# Minibinder variants against a Streptomycetaceae DUF5655 protein

A loop tyrosine, with its broad ring and polar tip, was the landmark of this site on the DUF5655 domain-containing protein from Streptomycetaceae. All structures and outcomes described here came from computation, and none was measured in an experiment.

Target sequence: MLTRNPAAEQFVAFLEETTSWPNAALHGVKRKTHQEGEPLDYSDYLRLRRQGSQLGGFAYVYADTGVVNLRLNYDSDAATLHGIAPDAYLVPKGHRAYRVSVQITDEDTLRQALELAEMAYKLT

Starting binder: SIREEVSKLLRESLKKAKTLRDAFIVAAVWLMAGADRKLTIEVLKNILKKDPNFSDVREAYDALTN

A model of the two together, with the target as the first chain:
């Protein structure tokens, strides 16, 4: 089923900014059944990486919904997150490390997503 | 169709892309949103013609065409 993100331009702007950061790159993902040597998957969602960093990835991005899942640690970032990004939320079924999410729907949520993504990028 | 609508938006967004990286980001976003796979592959190929060492694009191109 094909859908169109109504905030697609804001989502593209998010990716243009985040991939402009030093060593940042947008890569395909591994599916659960991924075997070594198989090509990465680019069809559903992608991963933002900081190449050369210890942790590698700092976000997963979903163009259909405009959702970004950020690699942020609750214990170290909770007070800062609330002050910066009131529309951010905890991912109930996300990856253990990618627990903070923002849905980009307008310029304000784009700003929130960018601030949180920069935090995750710096912690990677 | 929805695929055709997304493919039209891809073409329009590519005209606004200022760099090869911007063109790659647009192609990747519209692929996730359901743009025509063949159109997306053609866009990646054209980026690689202009910069054959653009590893991000080559990895995506290889993933879509193998």
């Amino acid at each position: 089923m094909l859908t169109r993100n109504p905030a697609a331009e804001q989502f593209v702007a998010f990716l243009e900014e985040t991939t402009s950061w030093p060593n940042a790159a947008l890569h395909g993902v591994k599916r659960k059944t991924h075997q070594e040597g198989e090509p990465l998957d680019y069809s559903d969602y992608l991963r933002l990486r900081r190449q050369g960093s210890q942790l590698g990835g700092f976000a997963y991005v979903y163009a259909d919904t405009g959702v970004v899942n950020l690699r942020l640690n609750y214990d170290s970032d909770a007070a800062t997150l609330h002050g910066i990004a009131p529309d951010a939320y905890l991912v109930p079924k996300g990856h253990r490390a990618y627990r903070v999410s923002v849905q980009i729907t307008d310029e304000d949520t784009l700003r929130q997503a960018l601030e949180l993504a920069e935090m995750a990028y710096k912690l990677t | 169709s929805i695929r055709e609508e997304v493919s039209k938006l891809l073409r329009e967004s590519l005209k606004k892309a200022k760099t090869l990286r911007d063109a790659f980001i647009v192609a990747a976003v519209w692929l996730m949103a359901g743009a025509d796979r063949k159109l997306t592959i053609e866009v990646l190929k054209n980026i690689l013609k202009k910069d054959p060492n653009f590893s991000d694009v080559r990895e995506a191109y290889d993933a879509l065409t193998n």

Initially, binder L31, A60 and A63 gathered around that tyrosine, target Y42. The binder's second helix laid I25, V29 and W30 along the target helix from A8 to T19, while binder M32 reached target D44, Y45, L46 and A63. Each variant was compared with its parent, the best design up to that point.

## 1. R21->A

R21->A reduced predicted binding. The binder's arginine had only grazed target T19, yet the alanine variant could not be placed reliably. So faint a contact did not explain the loss.

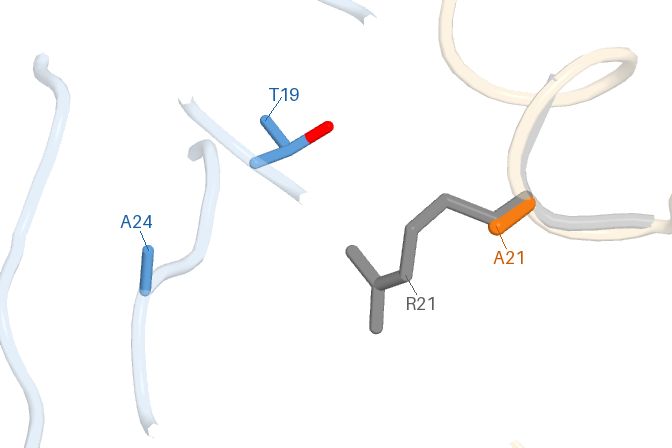
R21->A overlaid on the parent's pose near target T19 and A24, with the old side chain gray, the new one orange and target residues blue. In every panel, a dashed line is a polar contact in that particular model; the description keeps to bonds found in a majority of the models.

## 2. A33->Y

A33->Y made a far better predicted binder and became the parent. Alanine had no stable contact from this spot on helix 2, whereas tyrosine reached target A8 and A63, probably filling vacant space. Binder F24, I25 and M32 also gained hydrophobic contacts, although L9 and L31 lost their target partners.

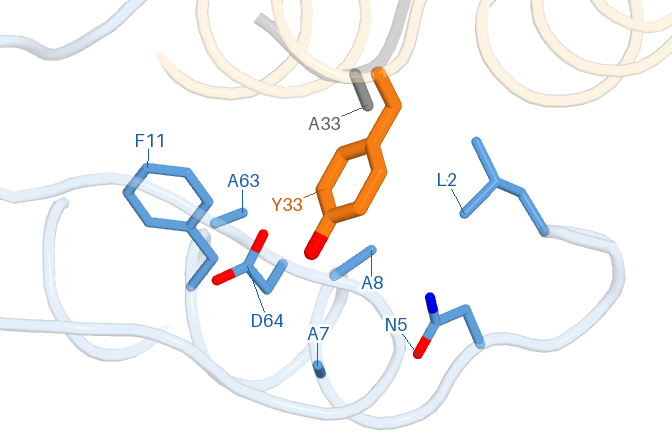
A33->Y among target N5, A8, A63 and D64.

## 3. V29->L

With V29->L, the design was much less likely to bind, by the model. Valine had rested against target F11 and V12, and leucine left the binding arrangement uncertain. The space between the helices may have been too tight for a longer side chain.

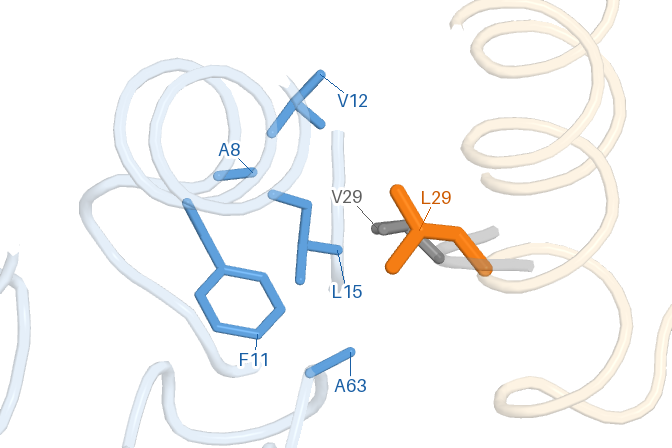
V29->L beside target F11, V12 and L15.

## 4. Y33->F

Y33->F was predicted to destabilize the complex greatly. Tyrosine had lain against target A8 and A63, and without its hydroxyl no dependable pose emerged. A polar tip perhaps suited nearby target N5 and D64, though no specific hydrogen bond accounted for the effect.

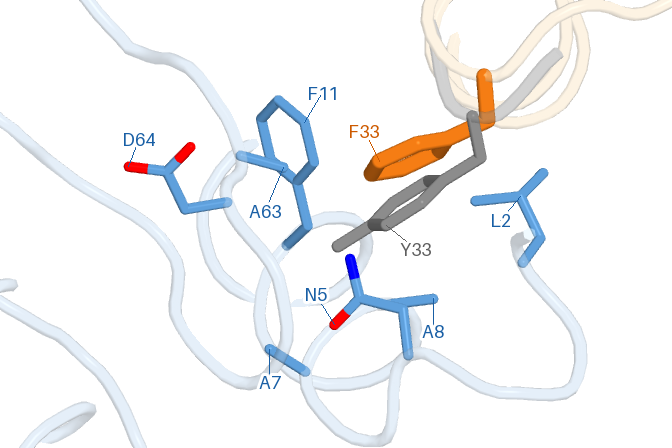
Y33->F with target N5, A8, A63 and D64.

## 5. W30->Y

Predicted binding improved with W30->Y, and the change was kept. Both rings leaned on target A8, so the contacts offered no clear explanation. The smaller ring may have fitted more easily against the target helix.

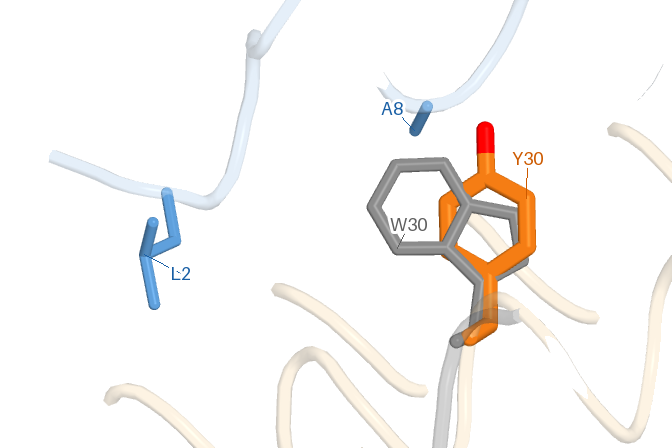
W30->Y next to target L2 and A8.

## 6. R21->L

R21->L gave a much poorer predicted binder. In this parent, arginine sat against target T19, which leucine merely brushed. Binder M32 gained a contact with target A63, and these modest differences left the size of the drop unexplained.

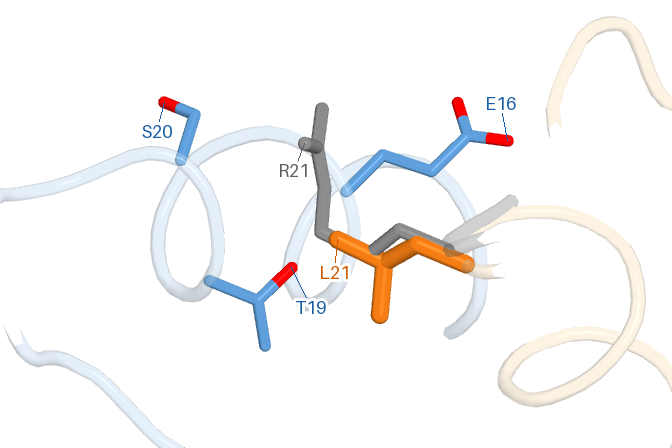
R21->L near target E16, T19 and S20.

## 7. M32->A/Y33->A/A63->L

M32->A/Y33->A/A63->L sharply reduced predicted binding, leaving no trustworthy pose. Binder M32 had touched a broad patch including target F11 and S43 through L46, while binder Y33 had covered target L2, N5, A8 and A63. Trimming both probably hollowed out the interface, but replacing binder A63 with leucine could also have crowded target Y42.

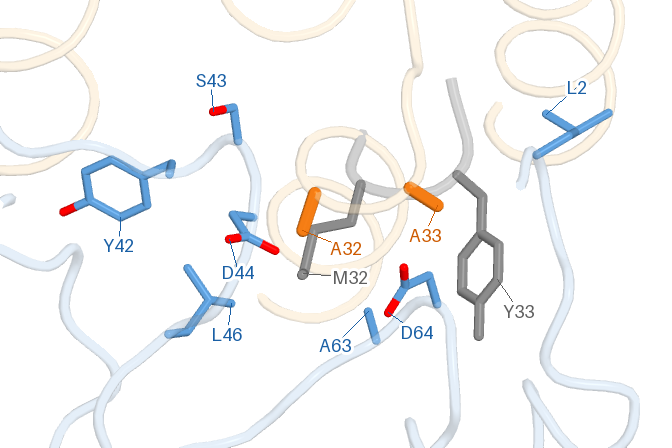
M32->A/Y33->A facing target D44, L46, A63 and D64.

## 8. D56->I

The model rated D56->I far less likely to bind. From helix 4, aspartate had contacted target A25 and hydrogen-bonded to the backbone of target L26. The isoleucine variant had no convincing placement, possibly because a branched hydrocarbon was a poor neighbor for the strand's polar backbone.

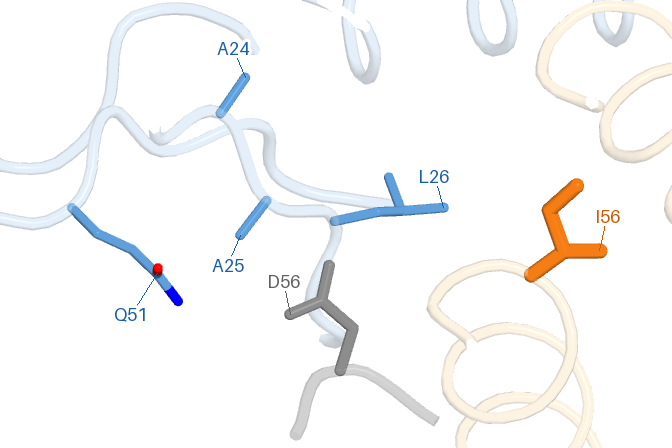
D56->I overlaid on the parent's pose beside target A25 and L26.

## 9. I25->W

I25->W was predicted to be strongly destabilizing to the complex. Isoleucine had nestled among target V12, L15, E16 and T19. With tryptophan the binder's position became uncertain, suggesting that the large ring overfilled this stretch.

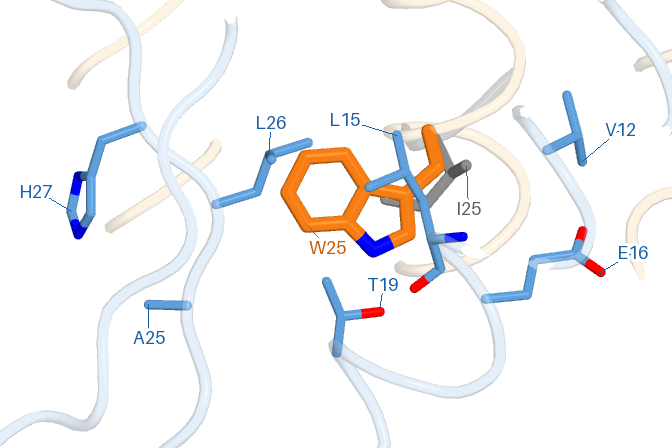
I25->W overlaid on the parent's pose among target V12, L15, E16 and T19.

## 10. R21->N/Y33->A

A much poorer predicted binder resulted from R21->N/Y33->A. Asparagine replaced arginine's packing against target T19 with a hydrogen bond. Alanine gave up the tyrosine's contacts with target L2, N5, A8 and A63, and only skimmed target M1. Given variant 2, the missing ring was a likely cause, although asparagine may have contributed.

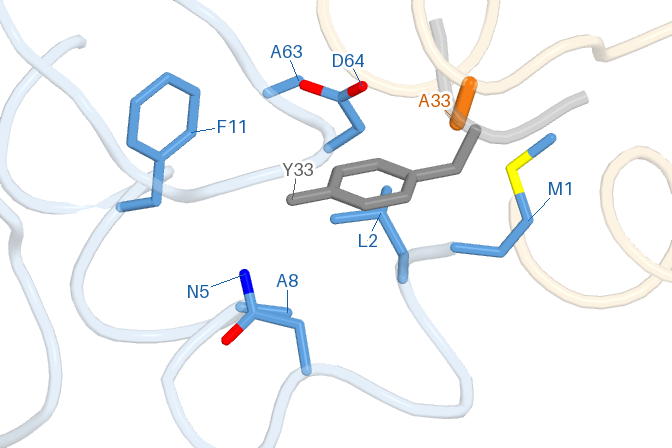
Y33->A with target M1, L2, N5, A8 and A63.

## 11. V26->R/L31->F

V26->R/L31->F was predicted to stabilize the complex, and both changes were carried forward. Arginine kept valine's contact with target V12 and added salt bridges to the flanking acids, E9 and E16. Phenylalanine met target Y42 and S43, where leucine had lacked a steady partner. Binder S13 and Y30 also gained hydrogen bonds to target E9. Charge pairing and aromatic packing were both plausible contributors.

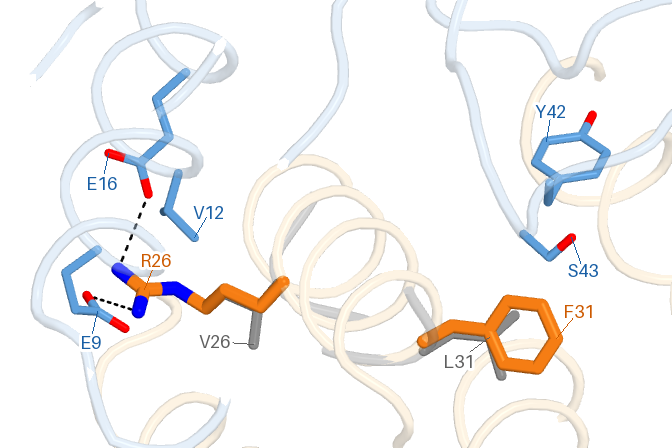
V26->R/L31->F with target E9, V12, E16, Y42 and S43.

## 12. R26->H

R26->H made binding less likely, by the model. Histidine still touched target V12 and hydrogen-bonded to E16, but the salt bridges disappeared, as did the bonds from binder S13 and Y30 to target E9. Being shorter and mostly neutral, it presumably could not serve both glutamates.

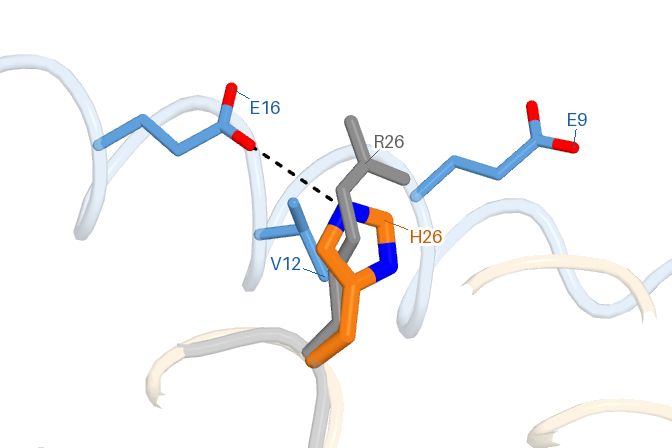
R26->H opposite target E9, V12 and E16.

## 13. R21->V/D56->E/E59->D

R21->V/D56->E/E59->D yielded a better predicted binder, which became the parent. Valine lost arginine's hydrogen bonds to target E16 and T19 and scarcely reached T19. Binder E56 stayed against target A25 without the backbone bond to L26. Binder D59 left target H27 and L40 for a glancing contact with Y42.

Elsewhere, binder M32 and Y33 picked up target A63 and D64, respectively, while binder V29 and M32 lost target F11. With so much lost, the contacts did not explain the improvement, and no single change could be credited.

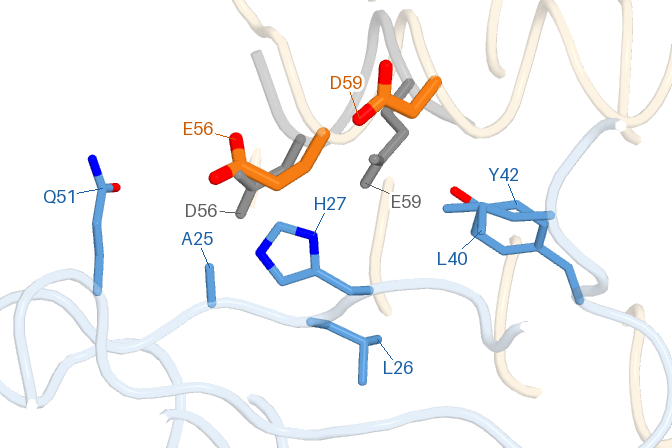
D56->E/E59->D near target A25, L26, H27, L40 and Y42.

## 14. V6->W/A28->Y

Predicted binding fell steeply with V6->W/A28->Y. Tryptophan reached target A8 from a previously unengaged spot on helix 1, and tyrosine pressed on target L46, which alanine had hardly met. However, binder F31 lost target Y42 and S43, and binder M32 lost target Y45. The added bulk may have displaced more useful packing.

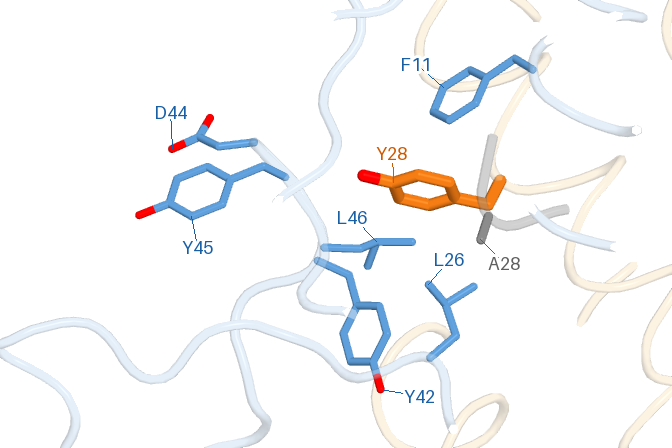
A28->Y among target L26, Y42, Y45 and L46.

## 15. V6->I/F31->L/Y33->F

V6->I/F31->L/Y33->F was far less likely to bind, by the model. Isoleucine added a contact with target L2, leucine kept target Y42 but lost S43, and phenylalanine traded target N5 for L2. Target Y42 also lost its hydrogen bond with binder A60 and its contact with binder L64. The result echoed variant 4, though the hydroxyl's role was not isolated here.

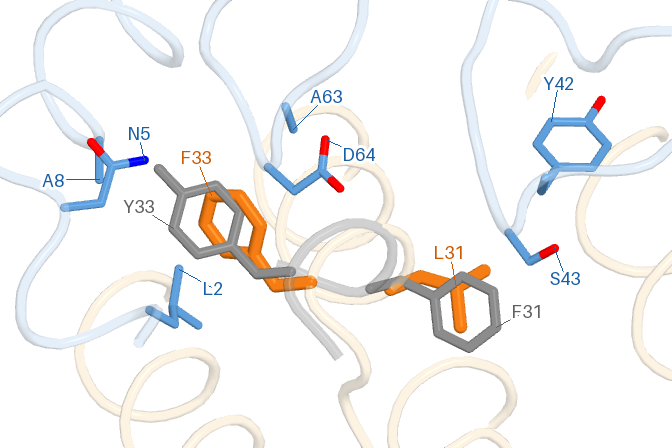
F31->L/Y33->F with target L2, N5, Y42, S43 and D64.

## 16. F24->W/A60->I/L64->A

F24->W/A60->I/L64->A greatly reduced predicted binding. Tryptophan touched target L26 as phenylalanine had. Isoleucine stayed against target Y42 but lost the backbone hydrogen bond, and the new alanine no longer reached that ring. The binder shifted, with its F31 leaving target Y42 and S43 and its M32 leaving target Y45. A disturbed fit around the tyrosine was one plausible reading.

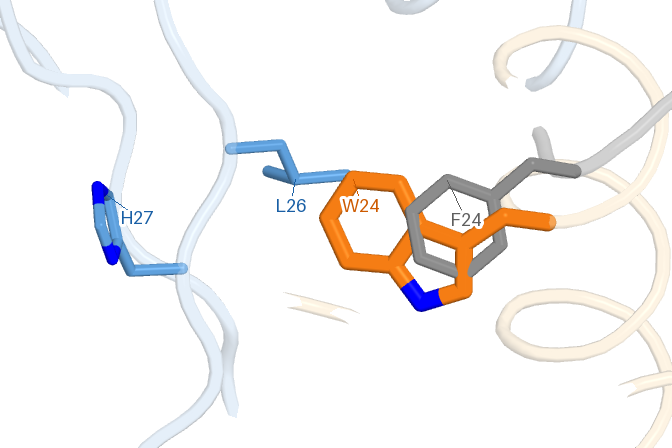
F24->W beside target L26 and H27.

## The best design and what the predictions favored

Variant 13 was the best overall and a far better predicted binder than the start. It carried R21->V/V26->R/W30->Y/L31->F/A33->Y/D56->E/E59->D.

Final binder: SIREEVSKLLRESLKKAKTLVDAFIRAAVYFMYGADRKLTIEVLKNILKKDPNFSEVRDAYDALTN

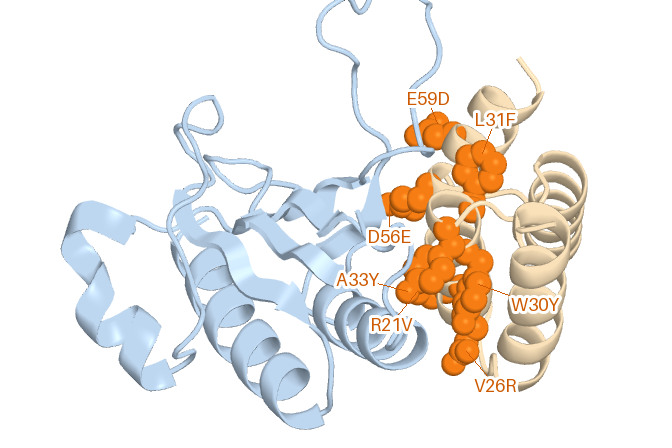
The whole final complex, with the target pale blue, the binder pale orange and side chains that differ from the start as orange spheres.

Binder helix 2 carried most of the interface. The predictions favored compact hydrophobic side chains at binder 25 and 29 against the target helix, a long positive one at 26 between target E9 and E16, and tyrosines at binder 30 and 33. The evidence was clearest at 33, where both ring and hydroxyl mattered.

Around target Y42, the favored design used binder F31, A60, A63 and L64, with flexible M32 along target D44 to L46, although these positions were only changed in combination. At binder 56, either acidic residue was compatible with good predicted binding. Binder 21 followed no simple rule, since alanine and leucine fared poorly while valine belonged to an improved variant.

The predictions disfavored extra bulk at binder 25 and 29, phenylalanine or alanine at 33, histidine in place of R26 and isoleucine at 56. They also went against combinations that loosened the existing fit around target Y42, even when new contacts formed elsewhere.